# Side-chain swaps in a nanobody against a phosphopantetheine-binding protein

The target was a phosphopantetheine-binding protein from Burkholderia pseudomallei, possibly a single domain of it.

Target sequence: WRGGARARTLRRIEGGAQPRGQAARTALQRELADLWERLLQVGQIGVTDDFFVLGGQSLKAIEMVAEVGRRYGVKIQLRQFYENPTIRYLETLLTERA

The site was mostly helical. One stretch of the target supplied T26, A27, L28, R30, E31 and D34, another supplied R70, R71 and Y72, and E91, L94 and T95 lay near the end of the chain.

The binder was a 124-residue nanobody, numbered sequentially rather than by an antibody scheme.

Starting design: QVQLVESGGGLVQAGGSLRLSCAASERTPNLNLMGWFRQAPGKEREFVAAILRFSGRTDYADSVKGRFTISRDNNKNTISLQMNSLKPEDTAVYYCAAARIPLNLDDEGEYDHWGQGTQVTVSS

The two are predicted to dock like this:
Amino acid sequence: WRGGARARTLRRIEGGAQPRGQAARTALQRELADLWERLLQVGQIGVTDDFFVLGGQSLKAIEMVAEVGRRYGVKIQLRQFYENPTIRYLETLLTERA
Amino acid sequence: QVQLVESGGGLVQAGGSLRLSCAASERTPNLNLMGWFRQAPGKEREFVAAILRFSGRTDYADSVKGRFTISRDNNKNTISLQMNSLKPEDTAVYYCAAARIPLNLDDEGEYDHWGQGTQVTVSS
């Protein structure tokens, strides 16, 4: 990563490749990474990667938050997600039941 | 209030098979992780197997890999545990467990709901 000039990778996960940020450690983090990979069509997602740097858009963020709310029963406001648009922060919101 | 009800326990000879089932109440919200633990007399309860609702991914204790298979029917909130090649050391009370948020599948502290257990006895 060089000052945000471009993402390190925008392609699907190639087995054995290392995530750009921290690797998922919990089942929830893996499920969220899988969801983001499908929505963004980008592999090797780490739990500290920024949704919008990965190619996310406002519409996709709305879809992502809605799906997460449906799965885990927690209402996540889009404003909360924009403050820290990472899987790691989503996990804190879901486990705190905010 | 979530209720988990196990069935299928019993007495079986070593080398035999049993199939356990666990049903959750029809109004159970978001049971995204379901699994089985077991406790033999005088021992701590231990992880057996778990399955995730959305991905269908499973995890197994090393002692049961290749012999036990967990499966799930999401429409009925029901899981099953097929136990093959049973050994006397598999004798235990088997508990169904579930969690809303799937973190660490083999950590009993992460499970929110527990059944009352069903006895499995494997005779030599």

All structures and effects on binding were computed predictions, not measurements. Each variant was built on the running best and compared with it.

## Variant 1: F54M

The binder's F54, in CDR2, rested against target R71. With F54M, the binder was predicted to bind better. M54 reached both R71 and Y72 of the target, and binder P102 gained contact with target A27. A flexible methionine may have fitted this surface more closely than phenylalanine. The swap was kept.

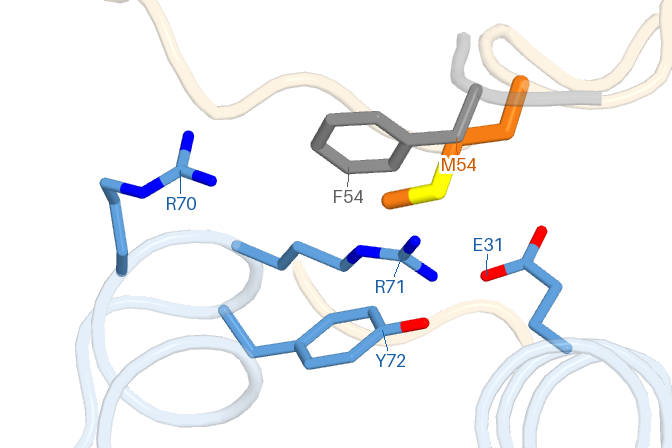
F54M near target E31, R70, R71 and Y72, with the old side chain gray, the new one orange and target residues blue. Each close-up shows one of several predicted models, with close polar atoms joined by dashes; a bond that most other predictions lack is treated as absent in the text.

## Variant 2: N30Q

In CDR1, binder N30 only grazed target R70, R71 and G73. In the computational screen, N30Q left predicted binding about the same. The longer amide lay against target R71, apparently to little benefit, and N30 stayed.

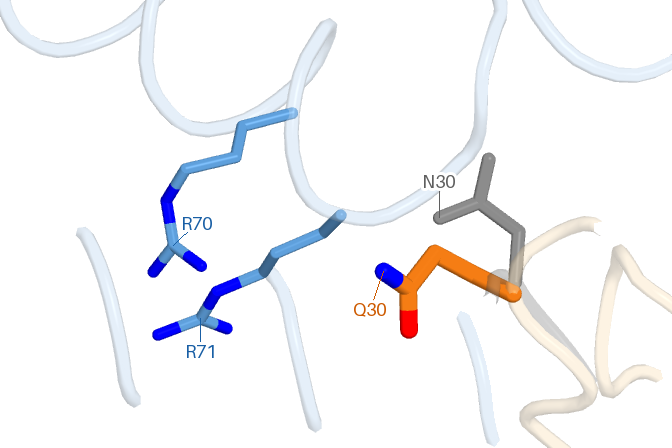
N30Q beside target R70 and R71, with the old binder laid onto the new pose.

## Variant 3: R57D/L103Q

Binder R57, in CDR2, brushed target A27. Binder L103, in CDR3, nestled against target T26, L28, E91 and T95 and made a backbone hydrogen bond with A27. Under R57D/L103Q, predicted affinity went down.

D57 had no steady contact. Q103 hydrogen-bonded to target E91 but left L28, and binder P102 lost its packing against target L28 and Y72. The polar bond may not have repaid the lost nonpolar contact, though either swap could have been responsible. Neither was kept.

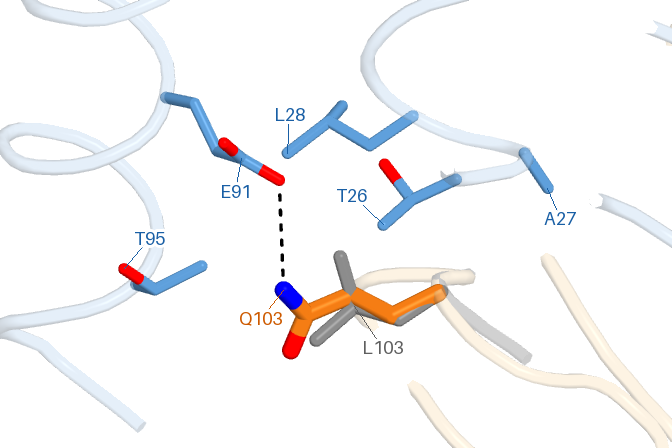
L103Q among target T26, A27, L28, E91 and T95, with the old binder laid onto the new pose.

## Variant 4: I101L/L103P

Binder I101, in CDR3, leaned on target Y72, while L103 held the contacts just described. With I101L/L103P, predicted affinity fell far below the running best, and the binder could not be placed reliably. Proline lacks the backbone NH that can donate a hydrogen bond and also constrains a loop, but its effect could not be separated from that of I101L. Both were dropped.

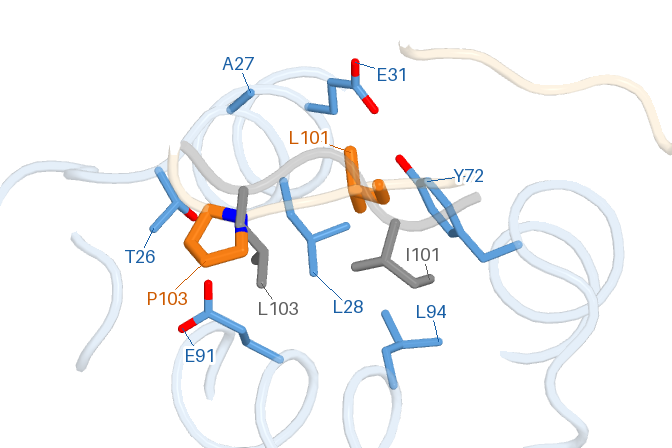
I101L/L103P laid onto the earlier pose, near target T26, A27, L28, Y72 and E91.

## Variant 5: R57Y

Binder R57 still made only glancing contact with target A27. The predicted effect of R57Y was strongly detrimental, and no trustworthy pose emerged. So faint an original contact did not explain the loss. Arginine stayed.

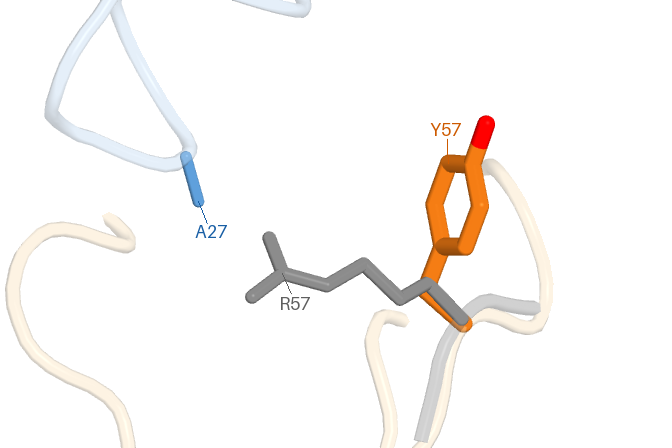
R57Y laid onto the earlier pose, near target A27.

## Variant 6: P102E

Binder P102, in CDR3, sat against target A27, L28 and Y72 and shared a backbone hydrogen bond with L28. P102E was classed as sharply reducing predicted affinity, and its pose was uncertain. Glutamate probably suited this largely nonpolar patch poorly, and the loop lost proline's rigidity. The swap was discarded.

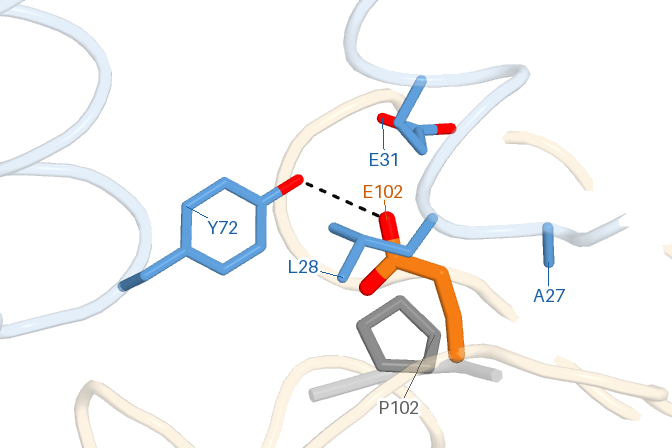
P102E with target A27, L28, E31 and Y72.

## Variant 7: L52N

Binder L52, in CDR2, covered target A27. With L52N, the binder was expected to bind far worse, and it found no dependable placement. Asparagine is close to leucine in size but polar, so it was probably a poor partner for alanine's methyl group. L52 stayed.

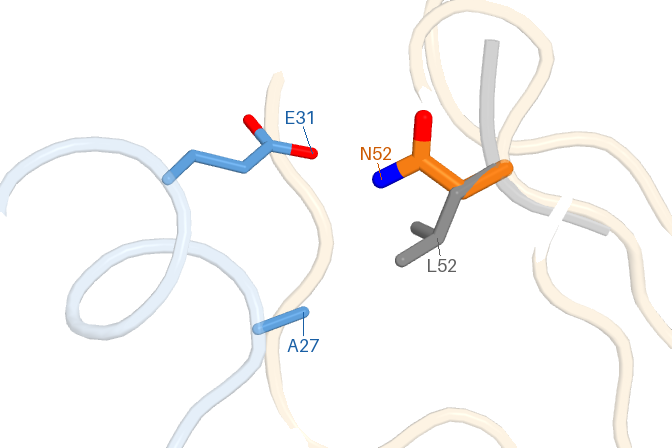
L52N laid onto the earlier pose, near target A27 and E31.

## Variant 8: P102A

This swap returned to the binder proline that met target A27, L28 and Y72. The screen predicted that P102A would greatly weaken binding, again without a reliable pose. Since alanine is uncharged, charge alone seemed insufficient to explain the P102E result. Both losses suggested that the ring mattered, for packing, loop shape or both, and P102 stayed.

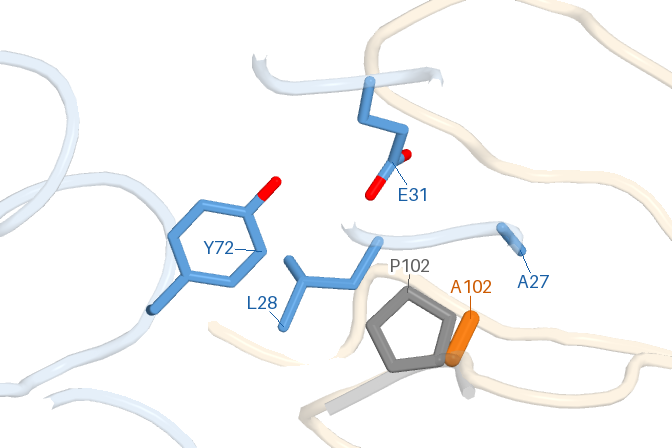
P102A with target A27, L28, E31 and Y72.

## Variant 9: R53E/I101V

Binder R53, in CDR2, skimmed target R71, and I101 lay against target Y72. Under R53E/I101V, modelled affinity dropped.

Despite its opposite charge, E53 still only skimmed target R71, while V101 touched target L28 instead of Y72. Binder L52 and M54 gained contact with target E31, and M54 also with L35. Leaving Y72 may have outweighed these gains, but neither swap was tested alone. The pair was set aside.

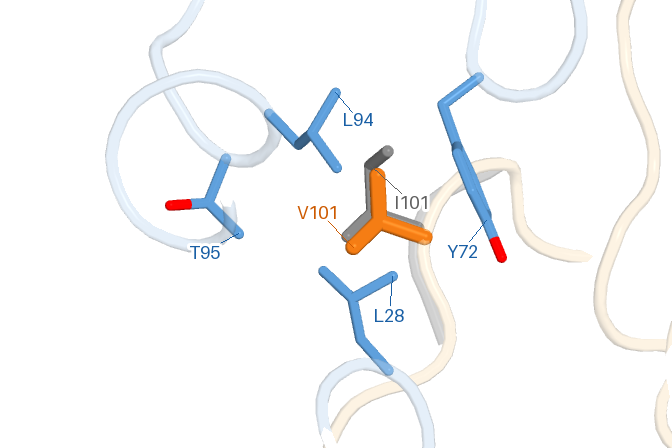
I101V with target L28, Y72, L94 and T95.

## Variant 10: I101W

Here binder I101, the neighbor of target Y72, was changed by itself. With I101W, predicted affinity ended far below the running best, and the pose was unresolved. The indole was plausibly too bulky for a space that suited isoleucine. I101 stayed.

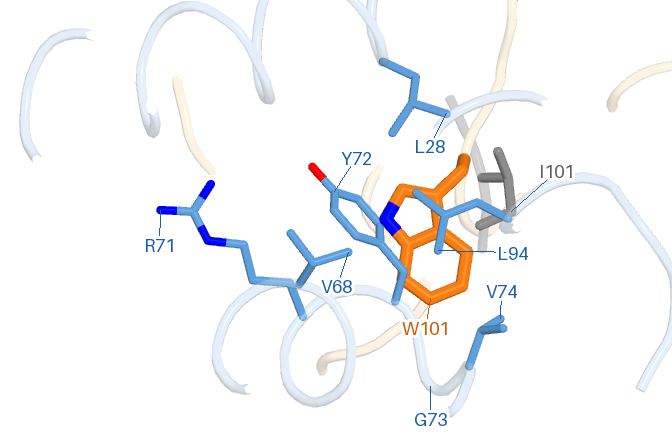
I101W laid onto the earlier pose, near target L28, V68, R71, Y72 and L94.

## Variant 11: L33A/M54W

Binder L33, in CDR1, had no steady target contact, and M54 touched target R71 and Y72. The predicted effect of L33A/M54W was beneficial.

A33 also made no steady contact. W54 lay against target E31 and R71, and its backbone hydrogen-bonded to E31. That glutamate also gained packing from binder L52 and hydrogen bonds from the backbone and side chain of binder S55. Meanwhile, binder P102 lost packing against target L28 and Y72. Anchoring CDR2 on E31 probably outweighed that loss, although neither swap could be credited alone. Both were carried forward.

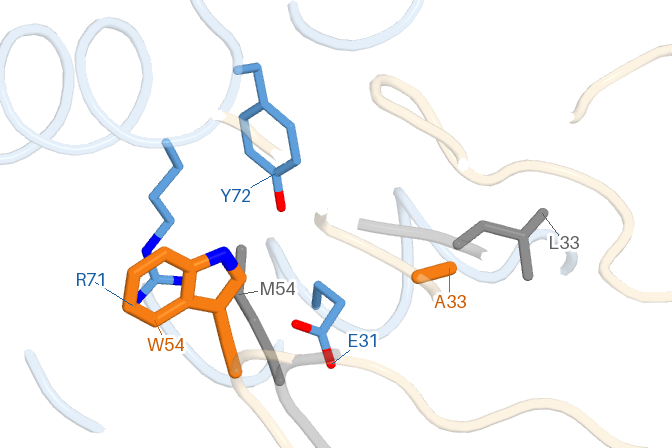
L33A/M54W with target E31, R71 and Y72.

## Variant 12: R100W

Binder R100, in CDR3, hydrogen-bonded to the backbone of target Y72. R100W was classed as strongly reducing predicted affinity, with no credible pose. A rigid indole probably could not reach that backbone as the long, flexible arginine did. R100 stayed.

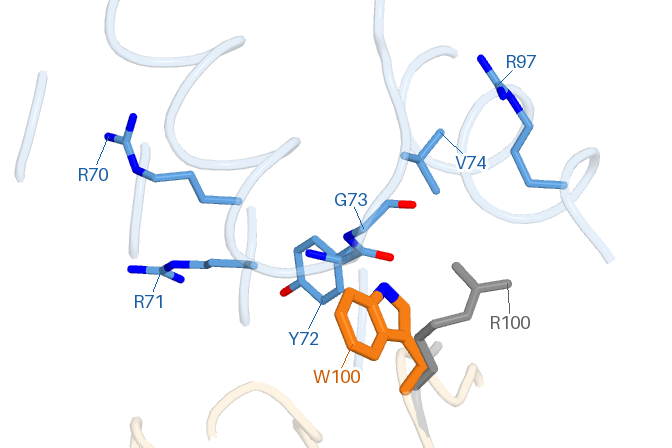
R100W laid onto the earlier pose, near target R71, Y72, G73 and R97.

## Variant 13: L103F

Binder L103 still sat among target T26, L28, E91 and T95, with its backbone bond to A27. With L103F, the binder was predicted to bind far worse. F103 kept all the same partners, so the contacts did not explain the drop, though a larger, flat ring may have strained the fit. Leucine stayed.

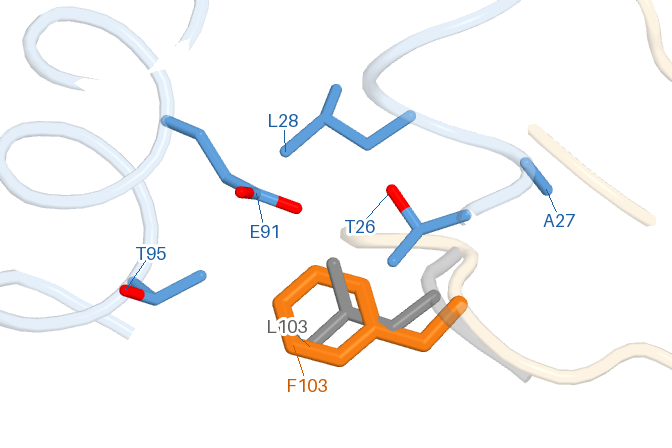
L103F among target T26, A27, L28, E91 and T95.

## Variant 14: S55T

Binder S55, in CDR2, hydrogen-bonded to target E31 through its backbone and hydroxyl. The screen predicted that S55T would weaken binding. T55 preserved those bonds and added packing against target E31 and D34, so lost contact was not the explanation. The extra methyl may have crowded these acidic residues. Serine stayed.

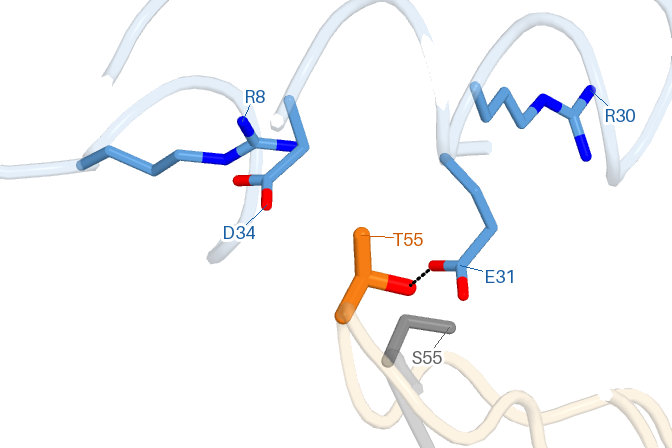
S55T with target R8, R30, E31 and D34.

## Variant 15: R57Y

In the running best, binder R57 now lay against target R30 and formed a salt bridge with target D34. Under R57Y, predicted affinity went up, and the swap was kept.

Y57 gave up the salt bridge but still met target R30, and binder S55 gained contact with target D34. Tyrosine can lie against arginine without like-charge repulsion. The same swap had fared far worse before L33A/M54W, which suggested that it helped only once CDR2 was seated near R30.

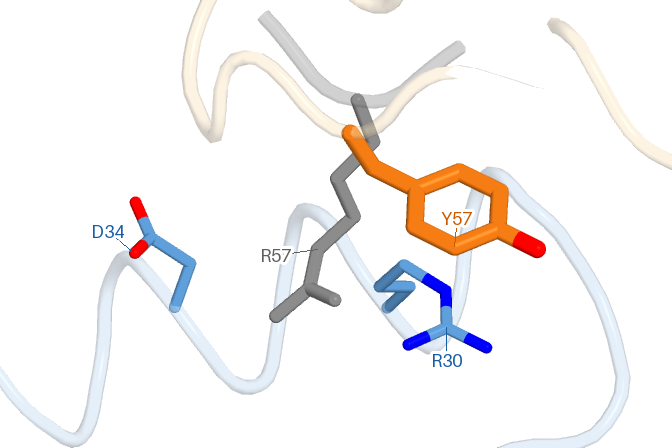
R57Y with target R30 and D34.

## Variant 16: S55G

Binder S55 now touched target D34 as well as hydrogen-bonding to E31. With S55G, predicted affinity fell far below the running best. G55 made no steady contact. Binder Y57 gained packing and a hydrogen bond with target D34, and binder P102 regained packing against target L28, but these apparently could not replace the E31 anchor. Glycine may also have loosened the loop. S55 stayed.

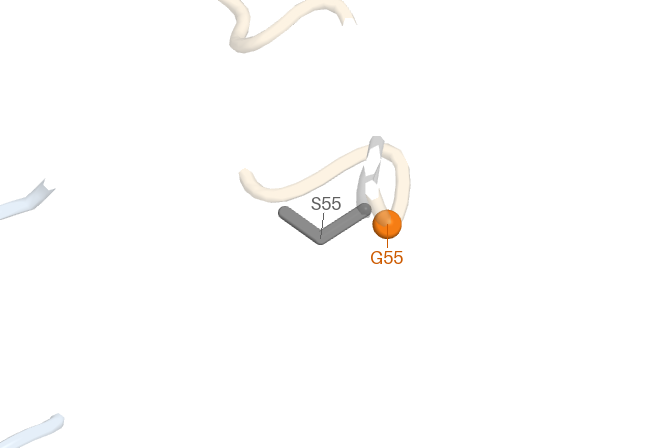
S55G with the old binder laid onto the new pose and no target residue close enough to draw.

## The final design

The overall best was variant 15, which carried L33A/F54W/R57Y relative to the start. It was predicted to bind far better than the starting design, with a confidently modelled interface.

Final design: QVQLVESGGGLVQAGGSLRLSCAASERTPNLNAMGWFRQAPGKEREFVAAILRWSGYTDYADSVKGRFTISRDNNKNTISLQMNSLKPEDTAVYYCAAARIPLNLDDEGEYDHWGQGTQVTVSS

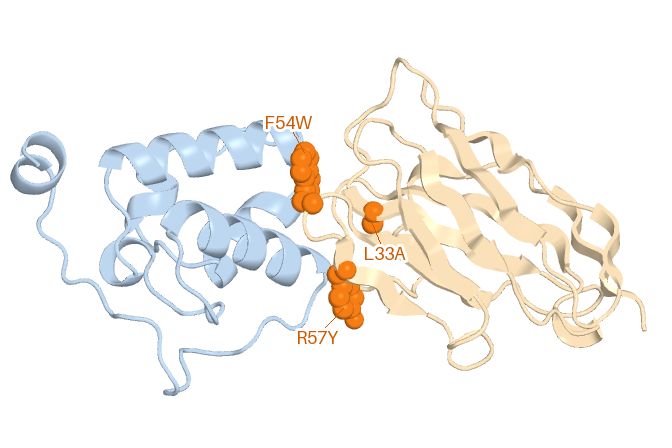
The final complex, with the target pale blue, the binder pale orange and side chains that differ from the start as orange spheres.

## What the target wants from a binder

In CDR3, the predictions favored closely fitted nonpolar side chains: I101 against target Y72, P102 at target A27 and L28, and L103 among target T26, L28 and T95. Backbone hydrogen bonds to target A27 and L28 supported them, while binder R100 and N32 bonded to the backbone of target Y72 and R71, respectively.

In CDR2, they favored nonpolar L52 over target A27, W54 against target E31 and R71, and the small hydroxyl of S55 bonded to E31. W54 was tested only together with A33, and Y57 beside target R30 was favored only after that pair was present.

The predictions argued against large aromatics at binder positions 100, 101 and 103, replacing P102, a polar amide at 52, and either enlarging or removing the side chain at 55. Added contacts alone did not ensure better predicted binding.